User: The target is ribonuclease Z from Bacillota, possibly just one domain of it, and the binder is a nanobody.

Target sequence: MEVILTLENRNGMLFNHRRLSRDRRVCEKILDYSNEKELWMNAYSRKLFTDLTDINSIQVDEEFLDKSQSICFVENQDITPYLPKIDTLVLFQWNRDYPADFFFTVDLSQWNLISTEDFEGTSHEKITMEVYKKDL

Starting nanobody: QVQLVESGGGLVQAGGSLRLSCVVSGSDFDEDITGWYRQAPGKQRELVAAIRNAGRIYYVDSVKGRFTISKDNAKKTVYLQMNSLKPEDTADYFCNLVRNGPYGGSVWGQGTQVTVSS

Backbone model:
């Protein structure tokens, strides 16, 4: 299973139960990465794709981390309980400092960075897409 | 073709210091992600430190405050300064480079052995 997350500079994910930021280019990169595979998310995250989607197999389910064997876009849940079934982490770095109260805590020392790409967002000068794999 | 050559490993007593160097050729270097991994016999390879995009630096918790990663873009060299060495730091240390861009790839050095005696 692959998990996609968006992080600010201190690995923050949320503040007061809300996403820290959004960018249309990130949503487009997520869709391109999924590339006809099933892309799973909850209803909160699905709203980000309202104007962009109907061309991909987006699956909306509040238990998506339990049910998916494909690609999950996670904004507002701790993925730590699911680590045994995760082989790929895709991290979008905002390259910004945002206030946060919910954090990504996975120890990346056990993961291999296999690709990195900087791109310009619609409202962010530089966003970085990083792909980590657990095994070679 | 990109090549990475590590040096600076060796035998050192606990509490000692070593400086590892990784010279990169065949790459622009400046925008690439560079880092150090280590692997002890019979153990999984572990990311130790990395210089990521926008100058962000990662350290594994076990080396924070003891190890310092740096780079010299003019010399296309990545350094790992290892202070207050412990026996558990004994491993092969590998330099890694991940090329920035949509067709980026990962390149590894041959490794340099670090042995810390008690």
């Amino acid at each position: 299973m692959e998990v996609i997350l968006t992080l600010e500079n201190r690995n923050g994910m949320l503040f007061n139960h809300r996403r820290l930021s959004r960018d249309r280019r990130v949503c487009e990169k997520i869709l391109d990465y999924s590339n006809e595979k099933e892309l799973w998310m909850n209803a909160y995250s699905r709203k980000l794709f309202t104007d962009l989607t109907d061309i991909n197999s987006i699956q909306v389910d509040e238990e998506f981390l339990d049910k998916s064997q494909s690609i999950c876009f996670v904004e507002n849940q701790d993925i730590t309980p699911y680590l045994p079934k995760i082989d790929t982490l895709v991290l979008f770095q905002w390259n910004r400092d945002y206030p946060a109260d919910f954090f990504f805590t996975v120890d990346l020392s056990q993961w291999n960075l296999i690709s990195t790409e900087d791109f310009e967002g619609t409202s962010h000068e530089k966003i970085t897409m990083e792909v980590y794999k657990k095994d070679l | 073709q990109v090549q990475l050559v590590e040096s600076g490993g060796g035998l050192v007593q606990a509490g000692g210091s070593l400086r590892l160097s990784c010279v990169v050729s065949g790459s622009d270097f400046d925008e690439d992600i560079t880092g150090w991994y280590r692997q002890a016999p019979g153990k999984q390879r572990e990311l130790v430190a990395a210089i990521r995009n926008a100058g962000r630096i990662y350290y594994v918790d076990s080396v924070k405050g003891r190890f310092t990663i740096s780079k010299d873009n003019a010399k296309k060299t990545v350094y790992l300064q290892m202070n207050s060495l412990k026996p558990e730091d004994t491993a092969d240390y590998f330099c890694n480079l991940v090329r920035n861009g949509p067709y980026g790839g990962s390149v590894w050095g041959q490794g340099t052995q670090v042995t810390v005696s008690s």

Where does the nanobody sit?

Advisor: It lies along the target strand from Trp111 to Asp118, reaching the loop around Ser109 and nearby Glu130. Its framework meets Ser109 and Leu113, CDR3 follows Leu113 through Asp118, and CDR2 touches Ser109, Asp118 and Glu130. Numbering is sequential along each chain, with no antibody scheme. All structures and binding effects here are computational predictions, not experimental measurements.

User: What happens with E31S and R52F together?

Advisor: Binder Glu31, in CDR1, sits near the like-charged target Asp118, while Arg52, in CDR2, forms a salt bridge with target Glu130. The design ranks far higher and becomes the parent. Ser31 has no persistent contact, Phe52 lies against Glu130, and binder Asn53 loses its contacts with target Thr116 and Thr128. Relief of charge repulsion, aromatic packing or both may explain the gain.

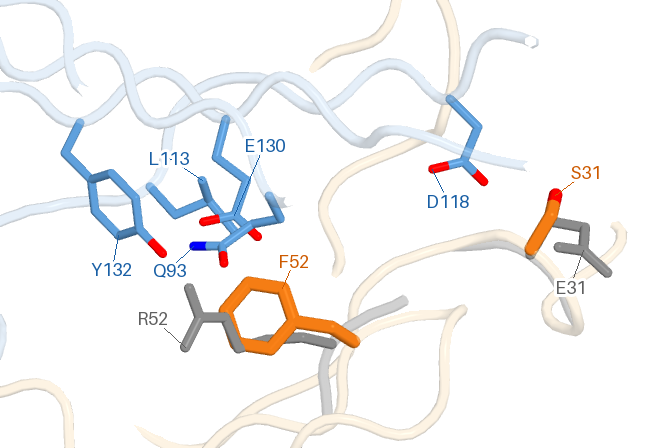
R52F and E31S near target Leu113, Asp118 and Glu130, with old side chains gray, new ones orange and target residues blue. Each close-up shows one of several predicted models, with close polar atoms joined by dashes; the description keeps to bonds found in a majority of the models.

User: How about N53V with R56V?

Advisor: In CDR2, Asn53 hydrogen-bonds to target Asp118, while Arg56 rests on target Gln93 and pairs with Glu130. Predicted binding is much weaker, and no reliable pose emerges. Valine can supply neither polar interaction, so either loss could be responsible.

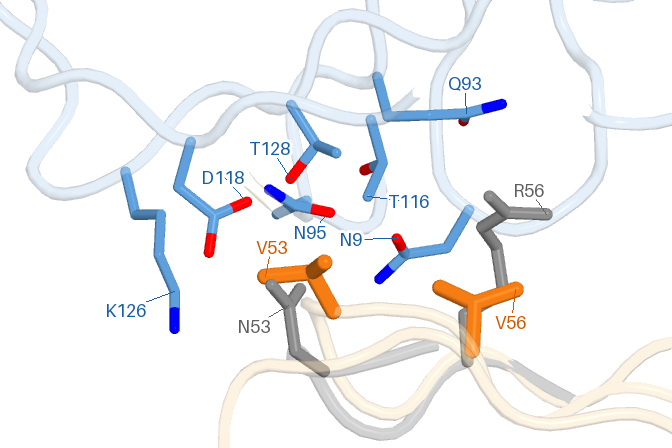
N53V and R56V overlaid on the parent's pose, near target Gln93, Asn95 and Asp118.

User: And F52S with V98W?

Advisor: Phe52 touches target Glu130, and Val98, in CDR3, nestles against target Leu113, Ser115 and Thr116. The pair is computed to be strongly unfavorable, leaving the binding mode uncertain. Serine gives up the ring's packing surface, and tryptophan may be too bulky beside the strand.

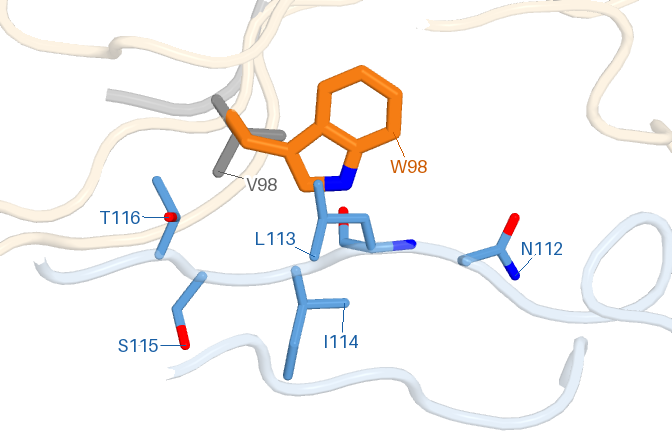
V98W overlaid on the parent's pose, beside target Leu113, Ser115 and Thr116.

User: What about N53S plus Y58N?

Advisor: Asn53 bonds to target Asp118. Tyr58, also in CDR2, leans on target Leu108 and hydrogen-bonds to the Ser109 backbone. This design ranks lower. Ser53 keeps the Asp118 bond, but Asn58 makes no lasting contact, and framework Tyr37 and Glu46 lose their hold on target Leu113 and Ser109, respectively. That suggests position 58 is the costlier change.

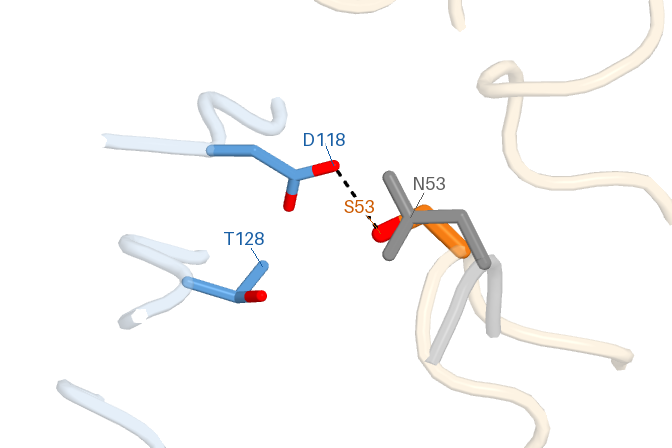
N53S with target Asp118 and Thr128.

User: How do R56M and P102A fare?

Advisor: Arg56 contacts target Gln93 and Glu130, and Pro102, in CDR3, sits against target Glu117. The result is far inferior by the score, with no dependable placement. Methionine keeps much of arginine's length but none of its charge, while alanine may loosen a loop that proline stiffens.

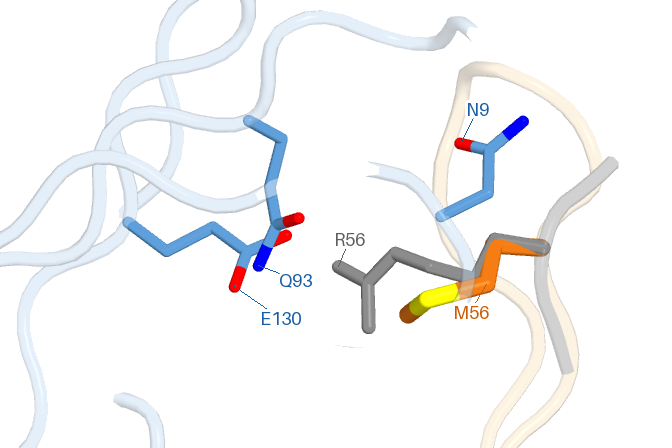
R56M overlaid on the parent's pose, near target Asn9, Gln93 and Glu130.

User: Suppose N53S is paired with A54L?

Advisor: Asn53 has its bond to target Asp118, and neighboring Ala54 touches target Asn95. The combination is predicted to be beneficial and becomes the parent. Ser53 preserves the bond, while Leu54 keeps Asn95 and reaches target Lys126. The added nonpolar surface is a plausible cause, although serine may contribute too.

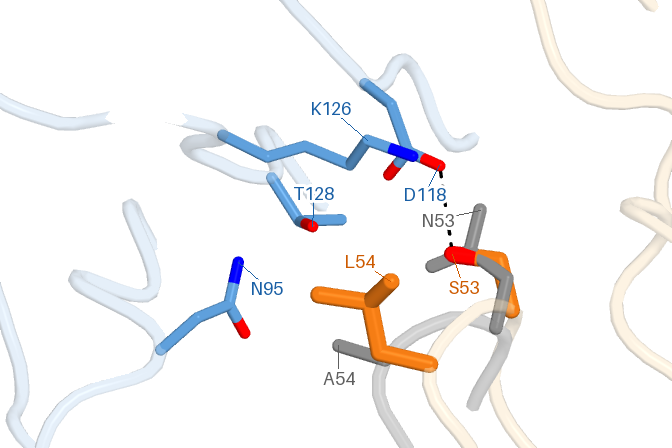
N53S and A54L among target Asn95, Asp118, Lys126 and Thr128.

User: What does I33A do alone?

Advisor: Ile33, in CDR1, contacts target Leu113 and Thr116. Predicted binding is stronger, so the mutation is carried forward. Ala33 touches only Thr116, and binder Asn100 loses its contact with that threonine. Lost contacts do not explain a gain, but a smaller side chain may ease crowding. Binder Phe52 touches Leu113 in this new parent.

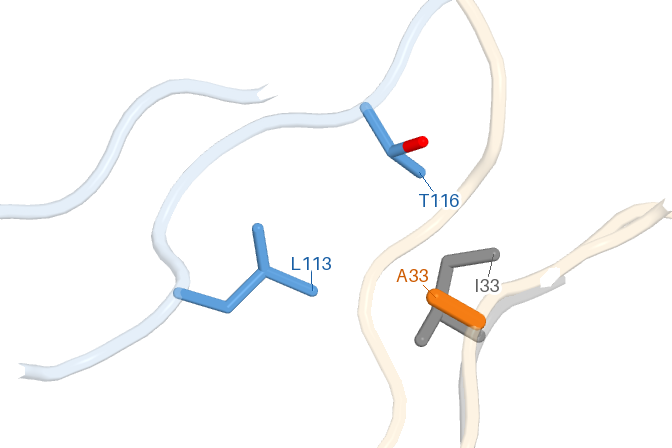
I33A beside target Leu113 and Thr116.

User: What about Y58G with S106T?

Advisor: Tyr58 engages target Leu108 and Ser109, while Ser106, in CDR3, only grazes target Leu113. The design ranks far lower. Gly58 has no stable contact, and Thr106 meets target Ile114. Framework Leu47 shifts its packing from Ser109 to Leu108, and binder Asp61 gains a backbone hydrogen bond with target Asp107 while bringing like charges together. The gap left by tyrosine probably outweighs the new contacts.

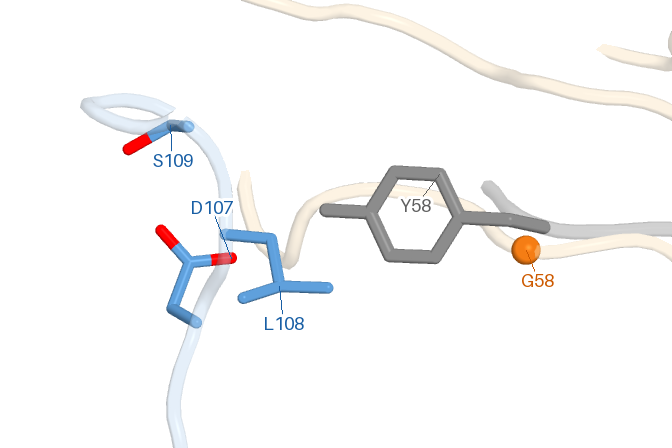
Y58G beside target Asp107, Leu108 and Ser109.

User: And Y58W with N96D?

Advisor: Tyr58 sits on the target's Leu108 and Ser109, and Asn96, in CDR3, lightly brushes target Leu113. These mutations are predicted to be highly deleterious, and the complex cannot be modelled with confidence. The larger ring may not fit, or aspartate may be poorly tolerated so close to a leucine.

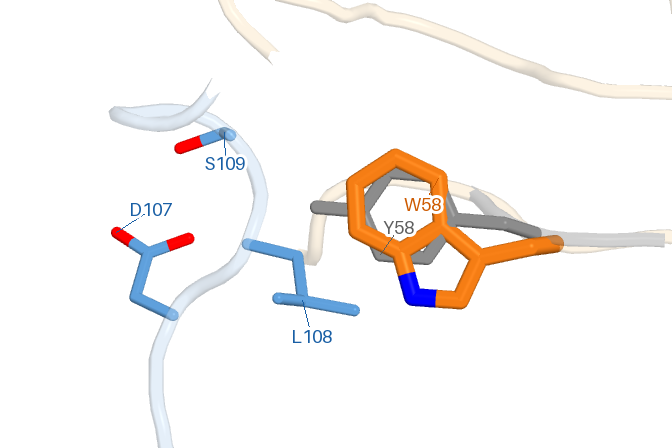
Y58W overlaid on the parent's pose, near target Asp107, Leu108 and Ser109.

User: How does R99Q compare?

Advisor: Arg99, in CDR3, makes only glancing contact with target Thr116. The mutation is predicted to be neutral, and the parent stays. Gln99 is just as peripheral, so the positive charge seems to contribute little here.

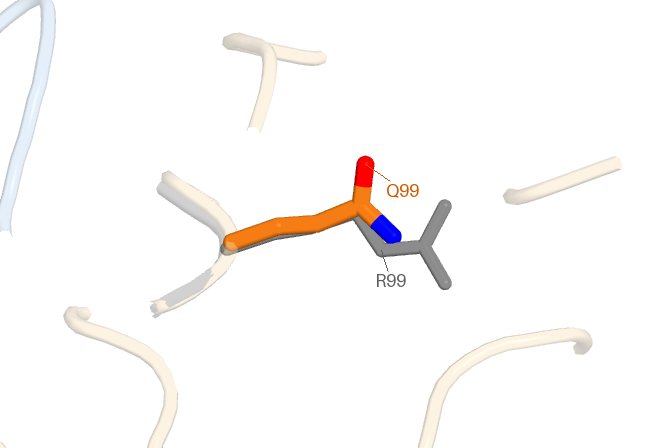
R99Q, with no target residue close enough to be drawn.

User: What about Y58L by itself?

Advisor: Tyr58 covers target Leu108 and bonds to the Ser109 backbone. The design ranks about level with the parent, which is retained. Leu58 lacks that bond but contacts target Leu108 and Tyr132. Binder Leu47 also reaches Leu108, and Asp61 makes the same mixed approach to target Asp107 as before. Hydrophobic packing apparently can stand in for the hydroxyl's bond.

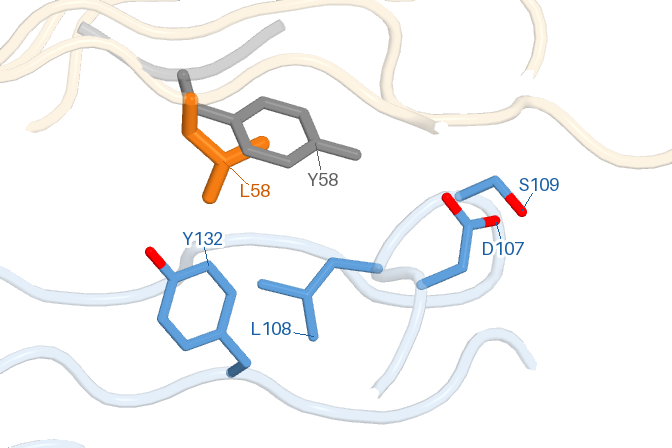
Y58L with target Asp107, Leu108, Ser109 and Tyr132.

User: And L54W together with R56S?

Advisor: Leu54 lies against target Asn95 and Lys126, and Arg56 against Gln93 and Glu130. Predicted binding is far weaker, without a trustworthy pose. Serine cannot form the salt bridge, and tryptophan may overfill the space that leucine occupies.

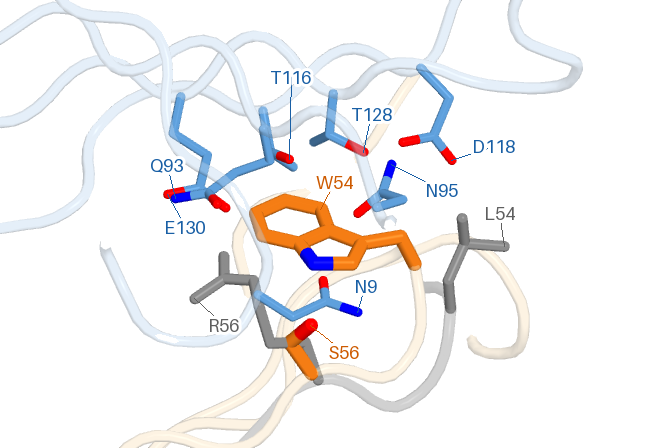
L54W and R56S overlaid on the parent's pose, near target Gln93, Asn95 and Glu130.

User: What comes of F52I with G101Y?

Advisor: Phe52 spans target Leu113 and Glu130, and Gly101, in CDR3, forms a backbone-to-backbone hydrogen bond with target Thr116. The pair is computed to be unfavorable. Ile52 keeps only Glu130. Tyr101 retains the backbone bond and touches target Glu117, but binder Pro102 loses Glu117 and Val98 loses Thr116. Reduced reach at 52 or a displaced CDR3 could account for the decline.

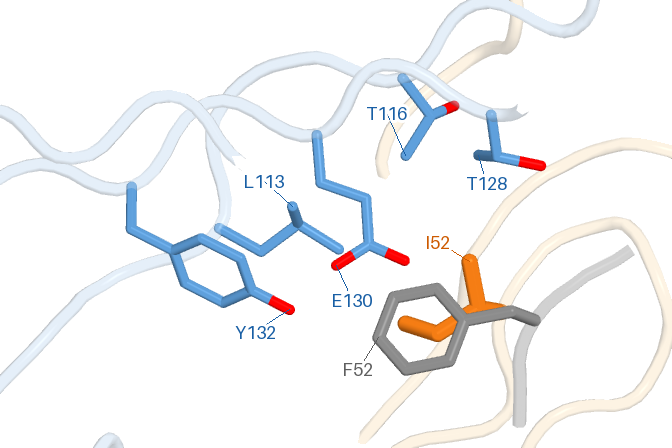
F52I near target Leu113, Thr116, Glu130 and Tyr132.

User: How about F52N and R56L?

Advisor: Both Phe52 and Arg56 contact target Glu130, with the former also on Leu113 and the latter on Gln93. By the score, the design is greatly inferior. Asn52 merely skims target Asn95 and Glu130, and Leu56 touches target Asn9 instead of its former partners. Losing both the ring's packing and the salt bridge probably leaves CDR2 poorly anchored.

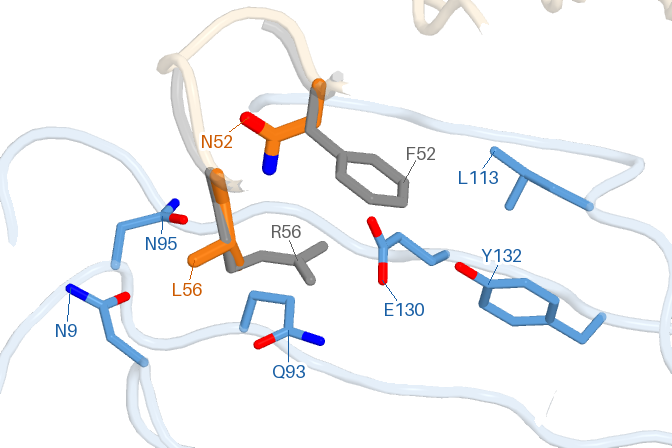
F52N and R56L among target Asn9, Gln93, Asn95, Leu113 and Glu130.

User: What if L54E is combined with Y58E?

Advisor: Leu54 meets target Asn95 and Lys126, while Tyr58 meets Leu108 and Ser109. The outcome is computed to be very unfavorable, and no convincing pose is found. Although Lys126 offers a possible partner, both glutamates replace packing side chains with negative charge, on a face already bearing Asp107, Asp118 and Glu130.

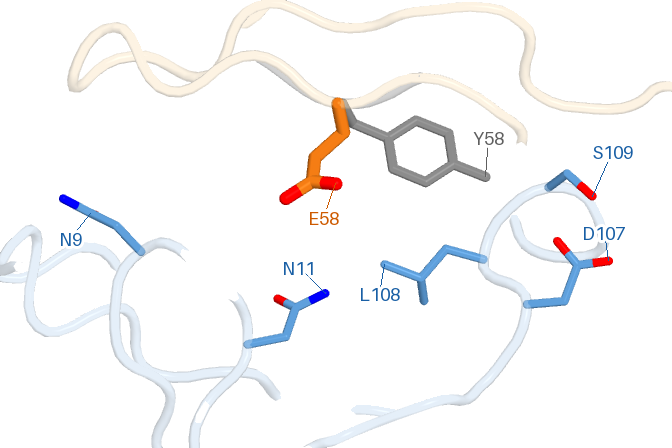
Y58E overlaid on the parent's pose, near target Asp107, Leu108 and Ser109.

User: What does N100Y do?

Advisor: Asn100, in CDR3, rests on target Asp118 and hydrogen-bonds to both its side chain and its backbone. The design ranks lower. Tyr100 contacts Glu117 and Asp118 and keeps only the backbone bond. Nearby, binder Leu54 trades target Asn95 for Asp118, Val98 trades Thr116 for Ile114, Gly101 gains a bond to Ser115, and Pro102 leaves Glu117. The bulky ring may force a poorer fit.

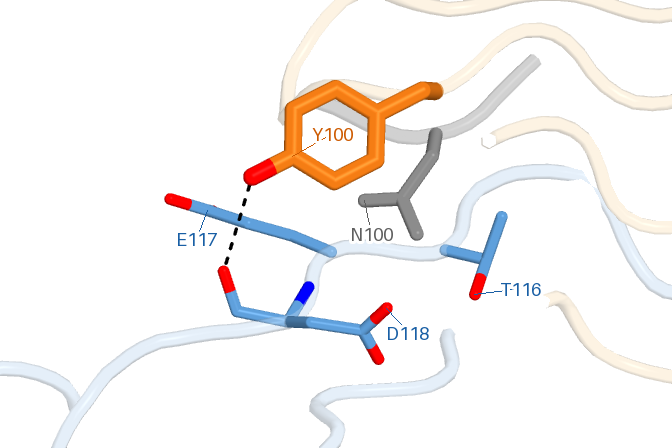
N100Y beside target Thr116, Glu117 and Asp118.

User: And N100A?

Advisor: This replaces the same asparagine, with its bonds to target Asp118. Predicted binding is essentially unchanged, and the parent stays. Ala100 only brushes target Thr116. Binder Leu54 again moves from Asn95 to Asp118, Val98 gains Ile114, and Pro102 leaves Glu117. The asparagine's bonds thus look dispensable, which points to bulk as tyrosine's problem.

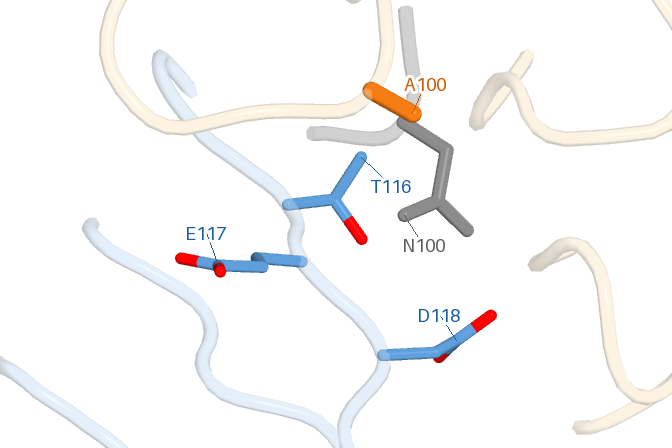
N100A beside target Thr116, Glu117 and Asp118.

User: Which design is best overall?

Advisor: It is the one carrying E31S, I33A, R52F, N53S and A54L. It ranks far higher than the start, and its interface is predicted with confidence.

Final nanobody: QVQLVESGGGLVQAGGSLRLSCVVSGSDFDSDATGWYRQAPGKQRELVAAIFSLGRIYYVDSVKGRFTISKDNAKKTVYLQMNSLKPEDTADYFCNLVRNGPYGGSVWGQGTQVTVSS

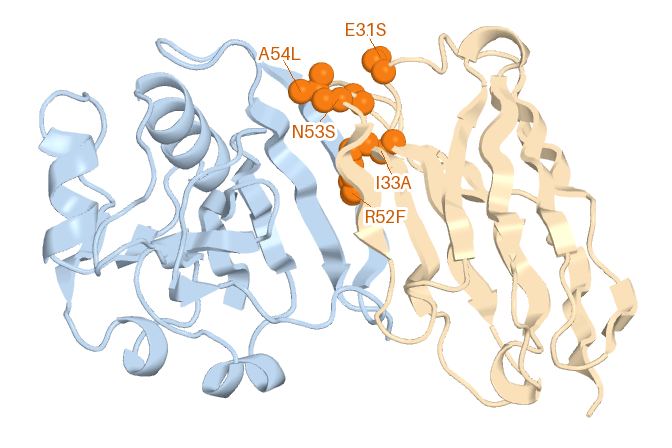
The final complex, with the target pale blue, the binder pale orange and side chains that differ from the start as orange spheres.

User: So what does this target want from a binder?

Advisor: The predictions favor a close fit along its strand and adjoining loop. Binder Tyr37, Leu47 and Gly101 bond to the backbone at target Leu113, Ser109 and Thr116, respectively, while compact Val98 and Pro102 supply packing.

In CDR2, they favor an aromatic ring at 52 across target Leu113 and Glu130, a small hydrogen-bond donor at 53 for Asp118, and leucine at 54 against Asn95 and Lys126. Arginine at 56 appears important for Glu130: every design replacing it ranks far lower, though each carries a second mutation. Position 58 accepts tyrosine or leucine against Leu108. Elsewhere, alanine is preferred to isoleucine at 33, position 99 tolerates glutamine, and position 100 accepts asparagine or alanine.

The predictions argue against tyrosine at 100. With less certainty, because the mutations come in pairs, they also disfavor tryptophan at 54, 58 or 98, small or short polar residues at 52 or 58, and acidic side chains facing this already acidic surface.